# Mutational analysis of a nanobody designed against pyruvate formate lyase activating enzyme

Target, pyruvate formate lyase activating enzyme from Methylacidiphilum (possibly a single domain): MKVGGIDAFSLIDFPGKTAAVVFTQGCNFRCPYCYVPQLVIPEQYGTLVPMAKVWRFLEARKEKIDGVVITGGEPTIQEDLEEFIWSIKKMGFLVKLDTNGSHPEVLEKLMKTIDYVAMDFKAPLEKYTESTRSTIEKEQITQSISLLLKGNVDYEFRTTFVSEDITFDDFKSMVTTIAGAKKYVLQKFLPASPLVDPSYSTKHPIDLDIIEKWKNYALKKIKKVIIRNY

Starting nanobody (VHH): EVQLLESGGGLVQPGGSLRLSCAASGFTFDEYFMSWVRQAPGKGPEWVSGISPSGFRKYYADSVKGRFTISRDNSKNTLYLQMNSLRAEDTAVYYCARTEGGGLGVDYDYRGQGTLVTVSS

The site combines the target's acidic Asp7 and Asp13 with a largely nonpolar surface that includes Phe23, Tyr35, Val36 and Leu39. The starting binder engages it mainly through the CDR2 loop. Numbering is sequential along each chain and follows no antibody scheme. Every structure and outcome here is computed, and none comes from measurement. Each step mutates the parent sequence, the best design up to that point.

Step 1. With CDR2 phenylalanine 56 and arginine 57 both mutated to leucine, the nanobody is predicted to bind worse. In the parent, Phe56 rests against the target's Phe23, Val36, Gln38 and Leu39, while Arg57 forms a salt bridge with target Asp13. Losing that bridge may contribute, but the variant cannot be placed reliably, and the two effects are not separated.

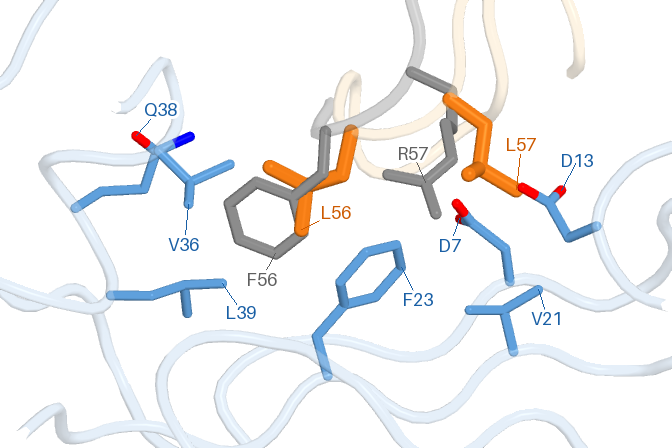
Phenylalanine 56 and arginine 57 to leucine, with old side chains gray, new ones orange, and target residues including Asp13, Phe23 and Leu39 blue. These views use one predicted model apiece and draw its polar contacts as dashes; some don't hold up in repeat predictions, and the text doesn't count them.

Step 2. Mutating CDR2 proline 53 to histidine raises computed binding. Proline only grazes target Asp7, whereas histidine lies against target Asp7 and Ala8 and hydrogen-bonds to Asp7 through its backbone. The gain plausibly comes from added packing and a backbone NH, which proline lacks. His53 is carried forward.

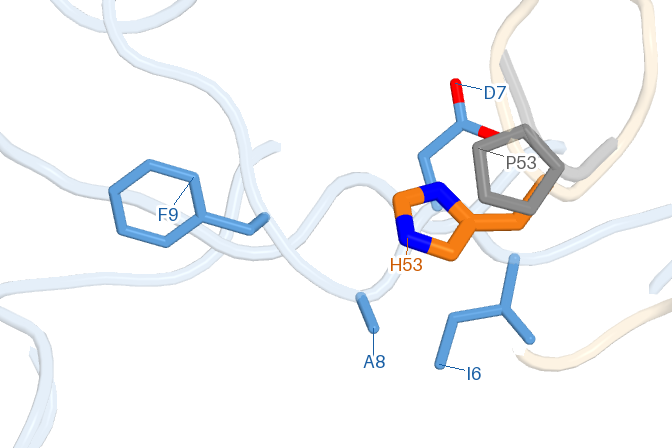
Proline 53 to histidine, beside target Asp7 and Ala8.

Step 3. Serine 54 to methionine, in CDR2, is strongly disfavored by the calculation. The serine hydrogen-bonds to target Asp7 through both backbone and side chain, and fits against target Gly5 and Phe23. The variant has no dependable bound model, but methionine lacks the hydroxyl and is probably too large.

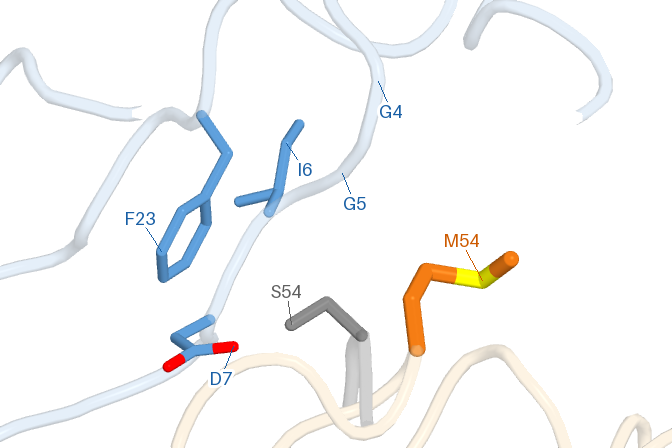
Serine 54 to methionine, near target Gly5, Asp7 and Phe23.

Step 4. Arginine 57 to glutamate, together with CDR3 leucine 104 to proline, leaves computed binding about level, and neither is kept. Glu57 retains contact with target Phe23 and Tyr35 but replaces the salt bridge to target Asp13 with a pairing of like charges. Binder position 104 has no consistent contact before or after. The contacts do not explain why the charge reversal is tolerated.

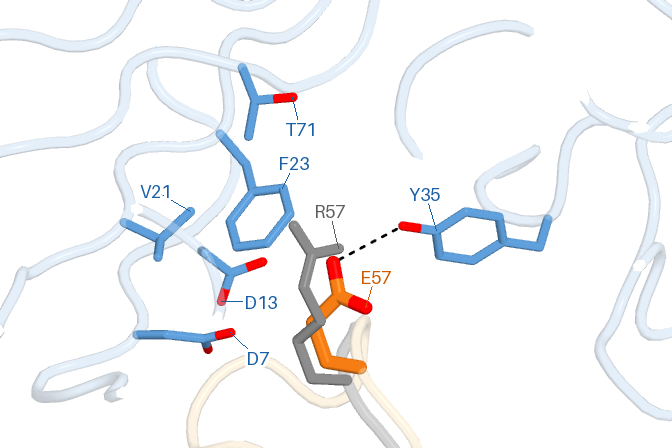
Arginine 57 to glutamate, near target Asp13, Phe23 and Tyr35.

Step 5. When CDR3 glycine 101 becomes alanine and glycine 102 becomes glutamate, computed binding goes up sharply. The glycines offer only a slight touch on target Phe9. Ala101 now sits against target Phe9 and Leu11, while Glu102 hydrogen-bonds to the target's Ser10 and Leu11 backbone and lies along Ile12, despite the nearby negative charge of Asp13. Elsewhere, binder Glu31 gains a salt bridge to target Arg61, and binder Ser54 loses some packing. CDR3 appears to supply a second anchor, though neither mutation is tested alone. Both enter the parent sequence.

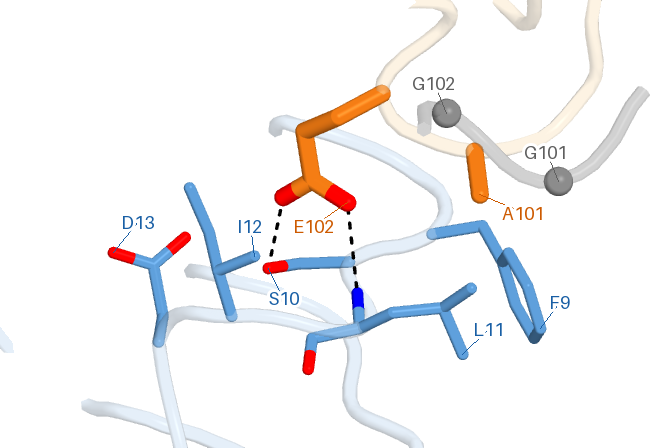
Glycine 101 to alanine and glycine 102 to glutamate along target Phe9 to Asp13, with the old binder overlaid on the new pose.

Step 6. Phenylalanine 56 to leucine, now alone, is favored by the calculation and is retained. Leucine keeps the contacts with target Phe23, Gln38 and Leu39 but gives up Gly4 and Val36, while binder Ser54 regains target Gly5. A smaller hydrophobic side chain may let CDR2 settle better. This suggests that losing Arg57 drives the result of step 1, although the parent differs.

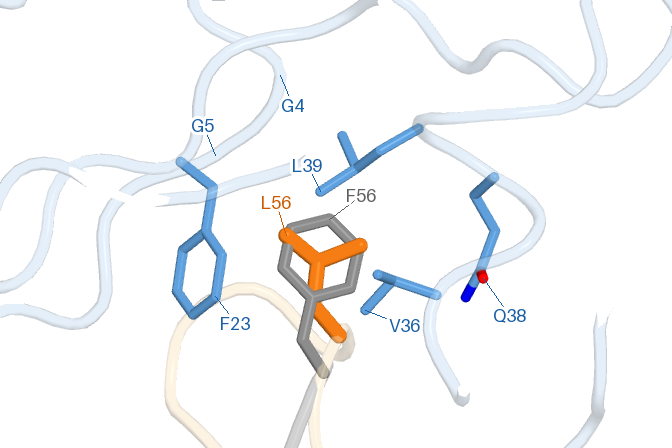
Phenylalanine 56 to leucine, among target Phe23, Val36, Gln38 and Leu39.

Step 7. A variant combining arginine 57 to glutamate with glutamate 102 to lysine is predicted to bind far worse. Lys102 gains a salt bridge to target Asp13 and backbone hydrogen bonds to target Phe9 and Leu11, but loses the hydrogen bond to Ser10. Arg57 by now bridges both target Asp7 and Asp13, and Glu57 faces them with a like charge. That repulsion probably outweighs any benefit from the lysine.

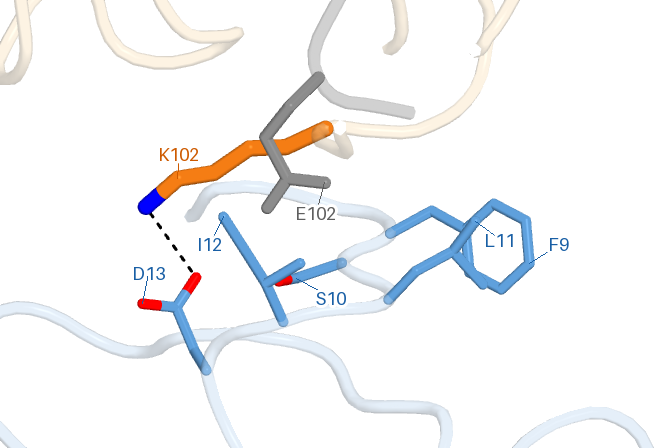
Glutamate 102 to lysine, near target Ser10, Ile12 and Asp13.

Step 8. Mutating both CDR1 aspartate 30 and CDR3 glutamate 102 to glutamine sends computed binding steeply down. Position 30 loses its salt bridge to target Lys53. Gln102 still touches target Ile12, but trades the hydrogen bonds to target Ser10 and Leu11 for a backbone bond to Phe9. Either loss could be responsible.

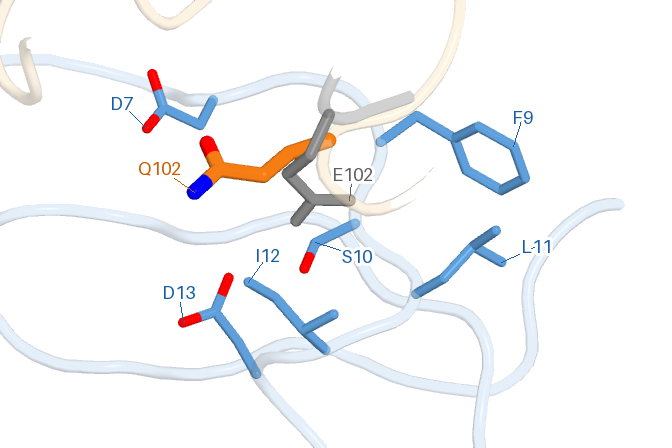
Glutamate 102 to glutamine, beside target Phe9, Ser10 and Ile12.

Step 9. Arginine 57 to lysine is disfavored by the calculation. Lysine preserves the bridge to target Asp13 and the packing against target Phe23 and Tyr35, but loses the bridge to Asp7. Positive charge alone seems insufficient, since arginine's broad guanidinium group can span both carboxylates.

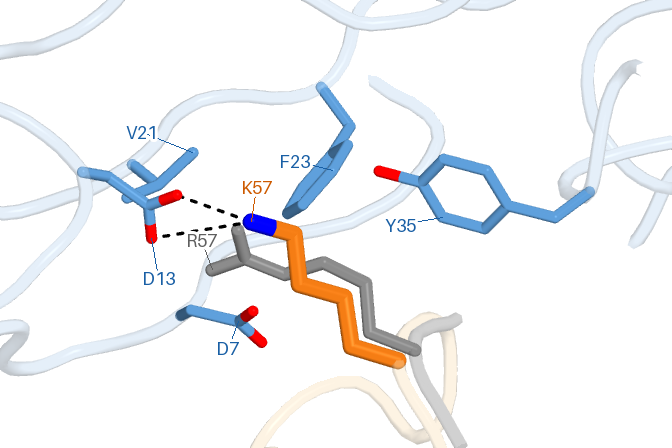
Arginine 57 to lysine, near target Asp7, Asp13 and Tyr35.

Step 10. With arginine 57 to glutamate as the only mutation, the nanobody is predicted to bind much worse. No reliable bound arrangement emerges, consistent with repulsion from target Asp7 and Asp13 replacing two salt bridges. The milder result in step 4 may reflect the accompanying proline or the earlier parent, in which Arg57 bridges only Asp13.

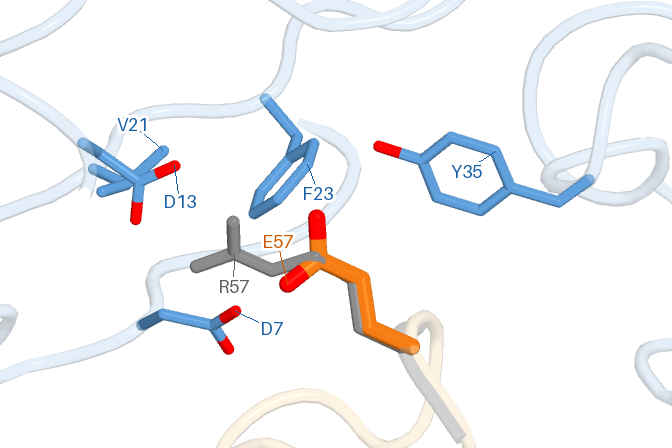
Arginine 57 to glutamate near target Asp7 and Asp13, with the variant overlaid on the earlier design's pose.

Step 11. CDR1 glutamate 31 to valine, paired with glutamate 102 to phenylalanine, lowers computed binding. Val31 exchanges the salt bridge to target Arg61 for contact with target Ala8. Phe102 touches target Ile12 and bonds to the Phe9 backbone, but lacks the hydrogen bonds to Ser10 and Leu11. Nonpolar contact apparently does not repay the combined polar losses.

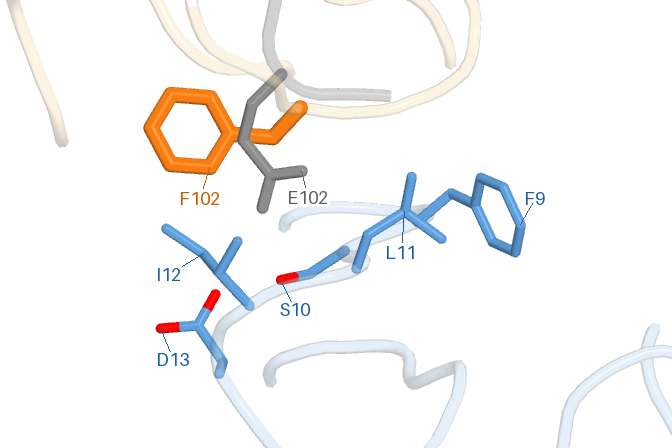
Glutamate 102 to phenylalanine, beside target Phe9, Ser10 and Ile12.

Step 12. Lysine 58 to isoleucine, in CDR2, makes essentially no difference to predicted binding and is not kept. The lysine only brushes target Pro194, and the isoleucine makes a backbone hydrogen bond to target Ser193. Neither side chain appears to contribute much.

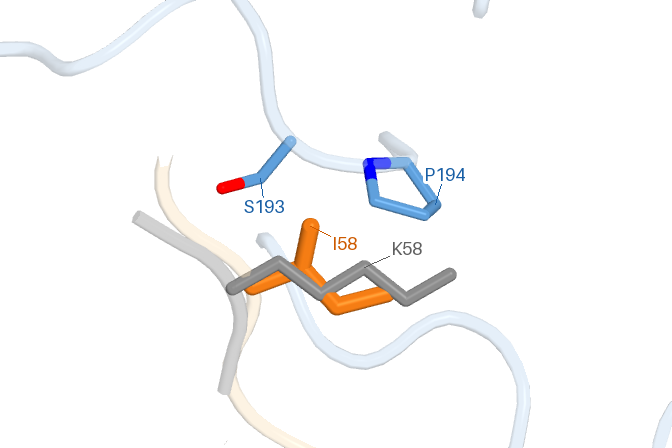
Lysine 58 to isoleucine, near target Ser193 and Pro194.

Step 13. On mutation of CDR2 serine 52 to lysine, computed binding drops greatly. Lysine reaches the backbone of target Phe9 but forfeits the serine's hydrogen bond to target Asp7. Binder His53 also exchanges its bond to Asp7 for other contacts, and binder Tyr60 and Ala101 lose target Ala192 and Leu11, respectively. The long side chain seems to disturb the surrounding fit, despite a charge that complements Asp7.

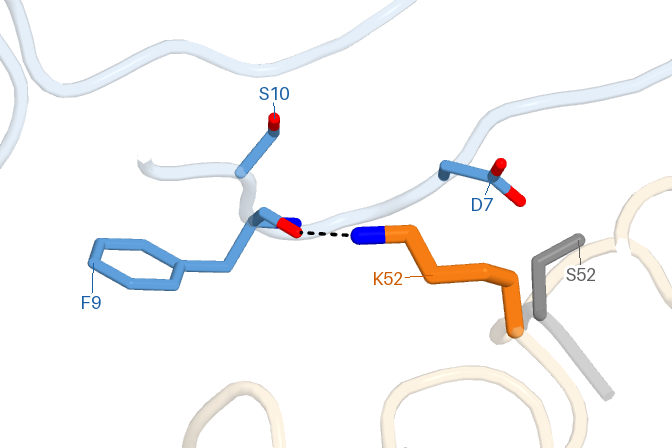
Serine 52 to lysine, near target Asp7, Phe9 and Ser10.

Step 14. Glutamate 102 to proline is heavily disfavored by the calculation. The hydrogen bonds to target Ser10 and Leu11 and the packing against Ile12 give way to glancing contacts, and binder Ala101 loses target Leu11. Proline cannot reproduce glutamate's polar contacts and may also distort CDR3.

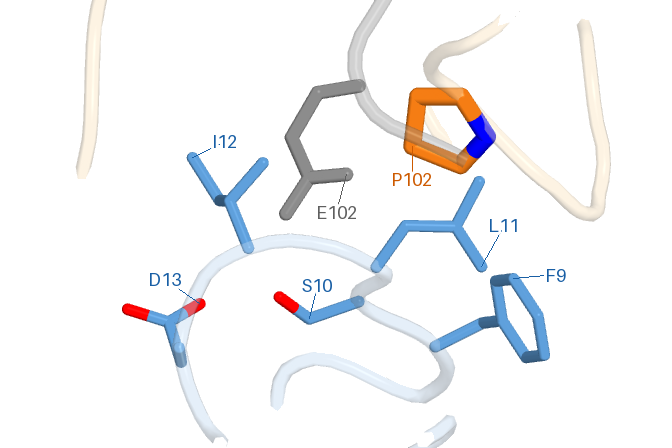
Glutamate 102 to proline, along target Phe9 to Asp13.

The best design is the parent sequence established in step 6, which is predicted to bind far better than the start and has a confidently modelled interface. It carries proline 53 to histidine, phenylalanine 56 to leucine, glycine 101 to alanine and glycine 102 to glutamate.

Final sequence: EVQLLESGGGLVQPGGSLRLSCAASGFTFDEYFMSWVRQAPGKGPEWVSGISHSGLRKYYADSVKGRFTISRDNSKNTLYLQMNSLRAEDTAVYYCARTEAEGLGVDYDYRGQGTLVTVSS

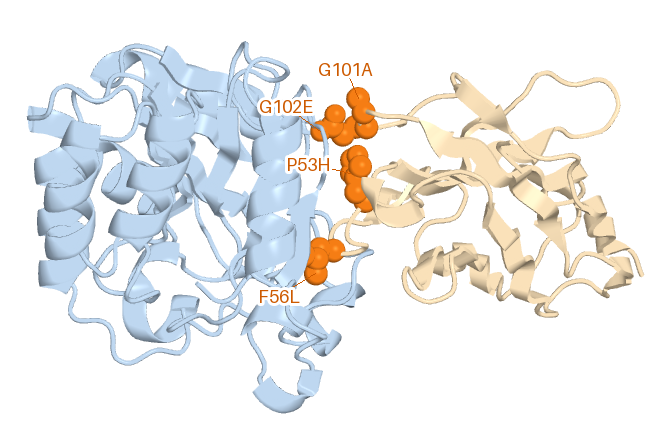
The final complex, with the target pale blue, the binder pale orange and side chains that differ from the start as orange spheres.

Against this target, the predictions favor a binder that holds the segment from Asp7 to Asp13 with both CDR2 and CDR3. In CDR2, they favor small serines at 52 and 54 and histidine at 53, all hydrogen-bonding to target Asp7, with leucine over phenylalanine at 56 and an arginine at 57 that bridges both aspartates. In CDR3, they favor Ala101 against target Phe9 and Leu11, together with Glu102 bonding to target Ser10 and the Leu11 backbone. Acidic residues at binder positions 30 and 31 complement target Lys53 and Arg61, although their contributions are not isolated. The calculation generally disfavors long side chains at 52 or 54, replacing Arg57 even with lysine, and giving up the hydrogen bonds of Glu102, as proline does.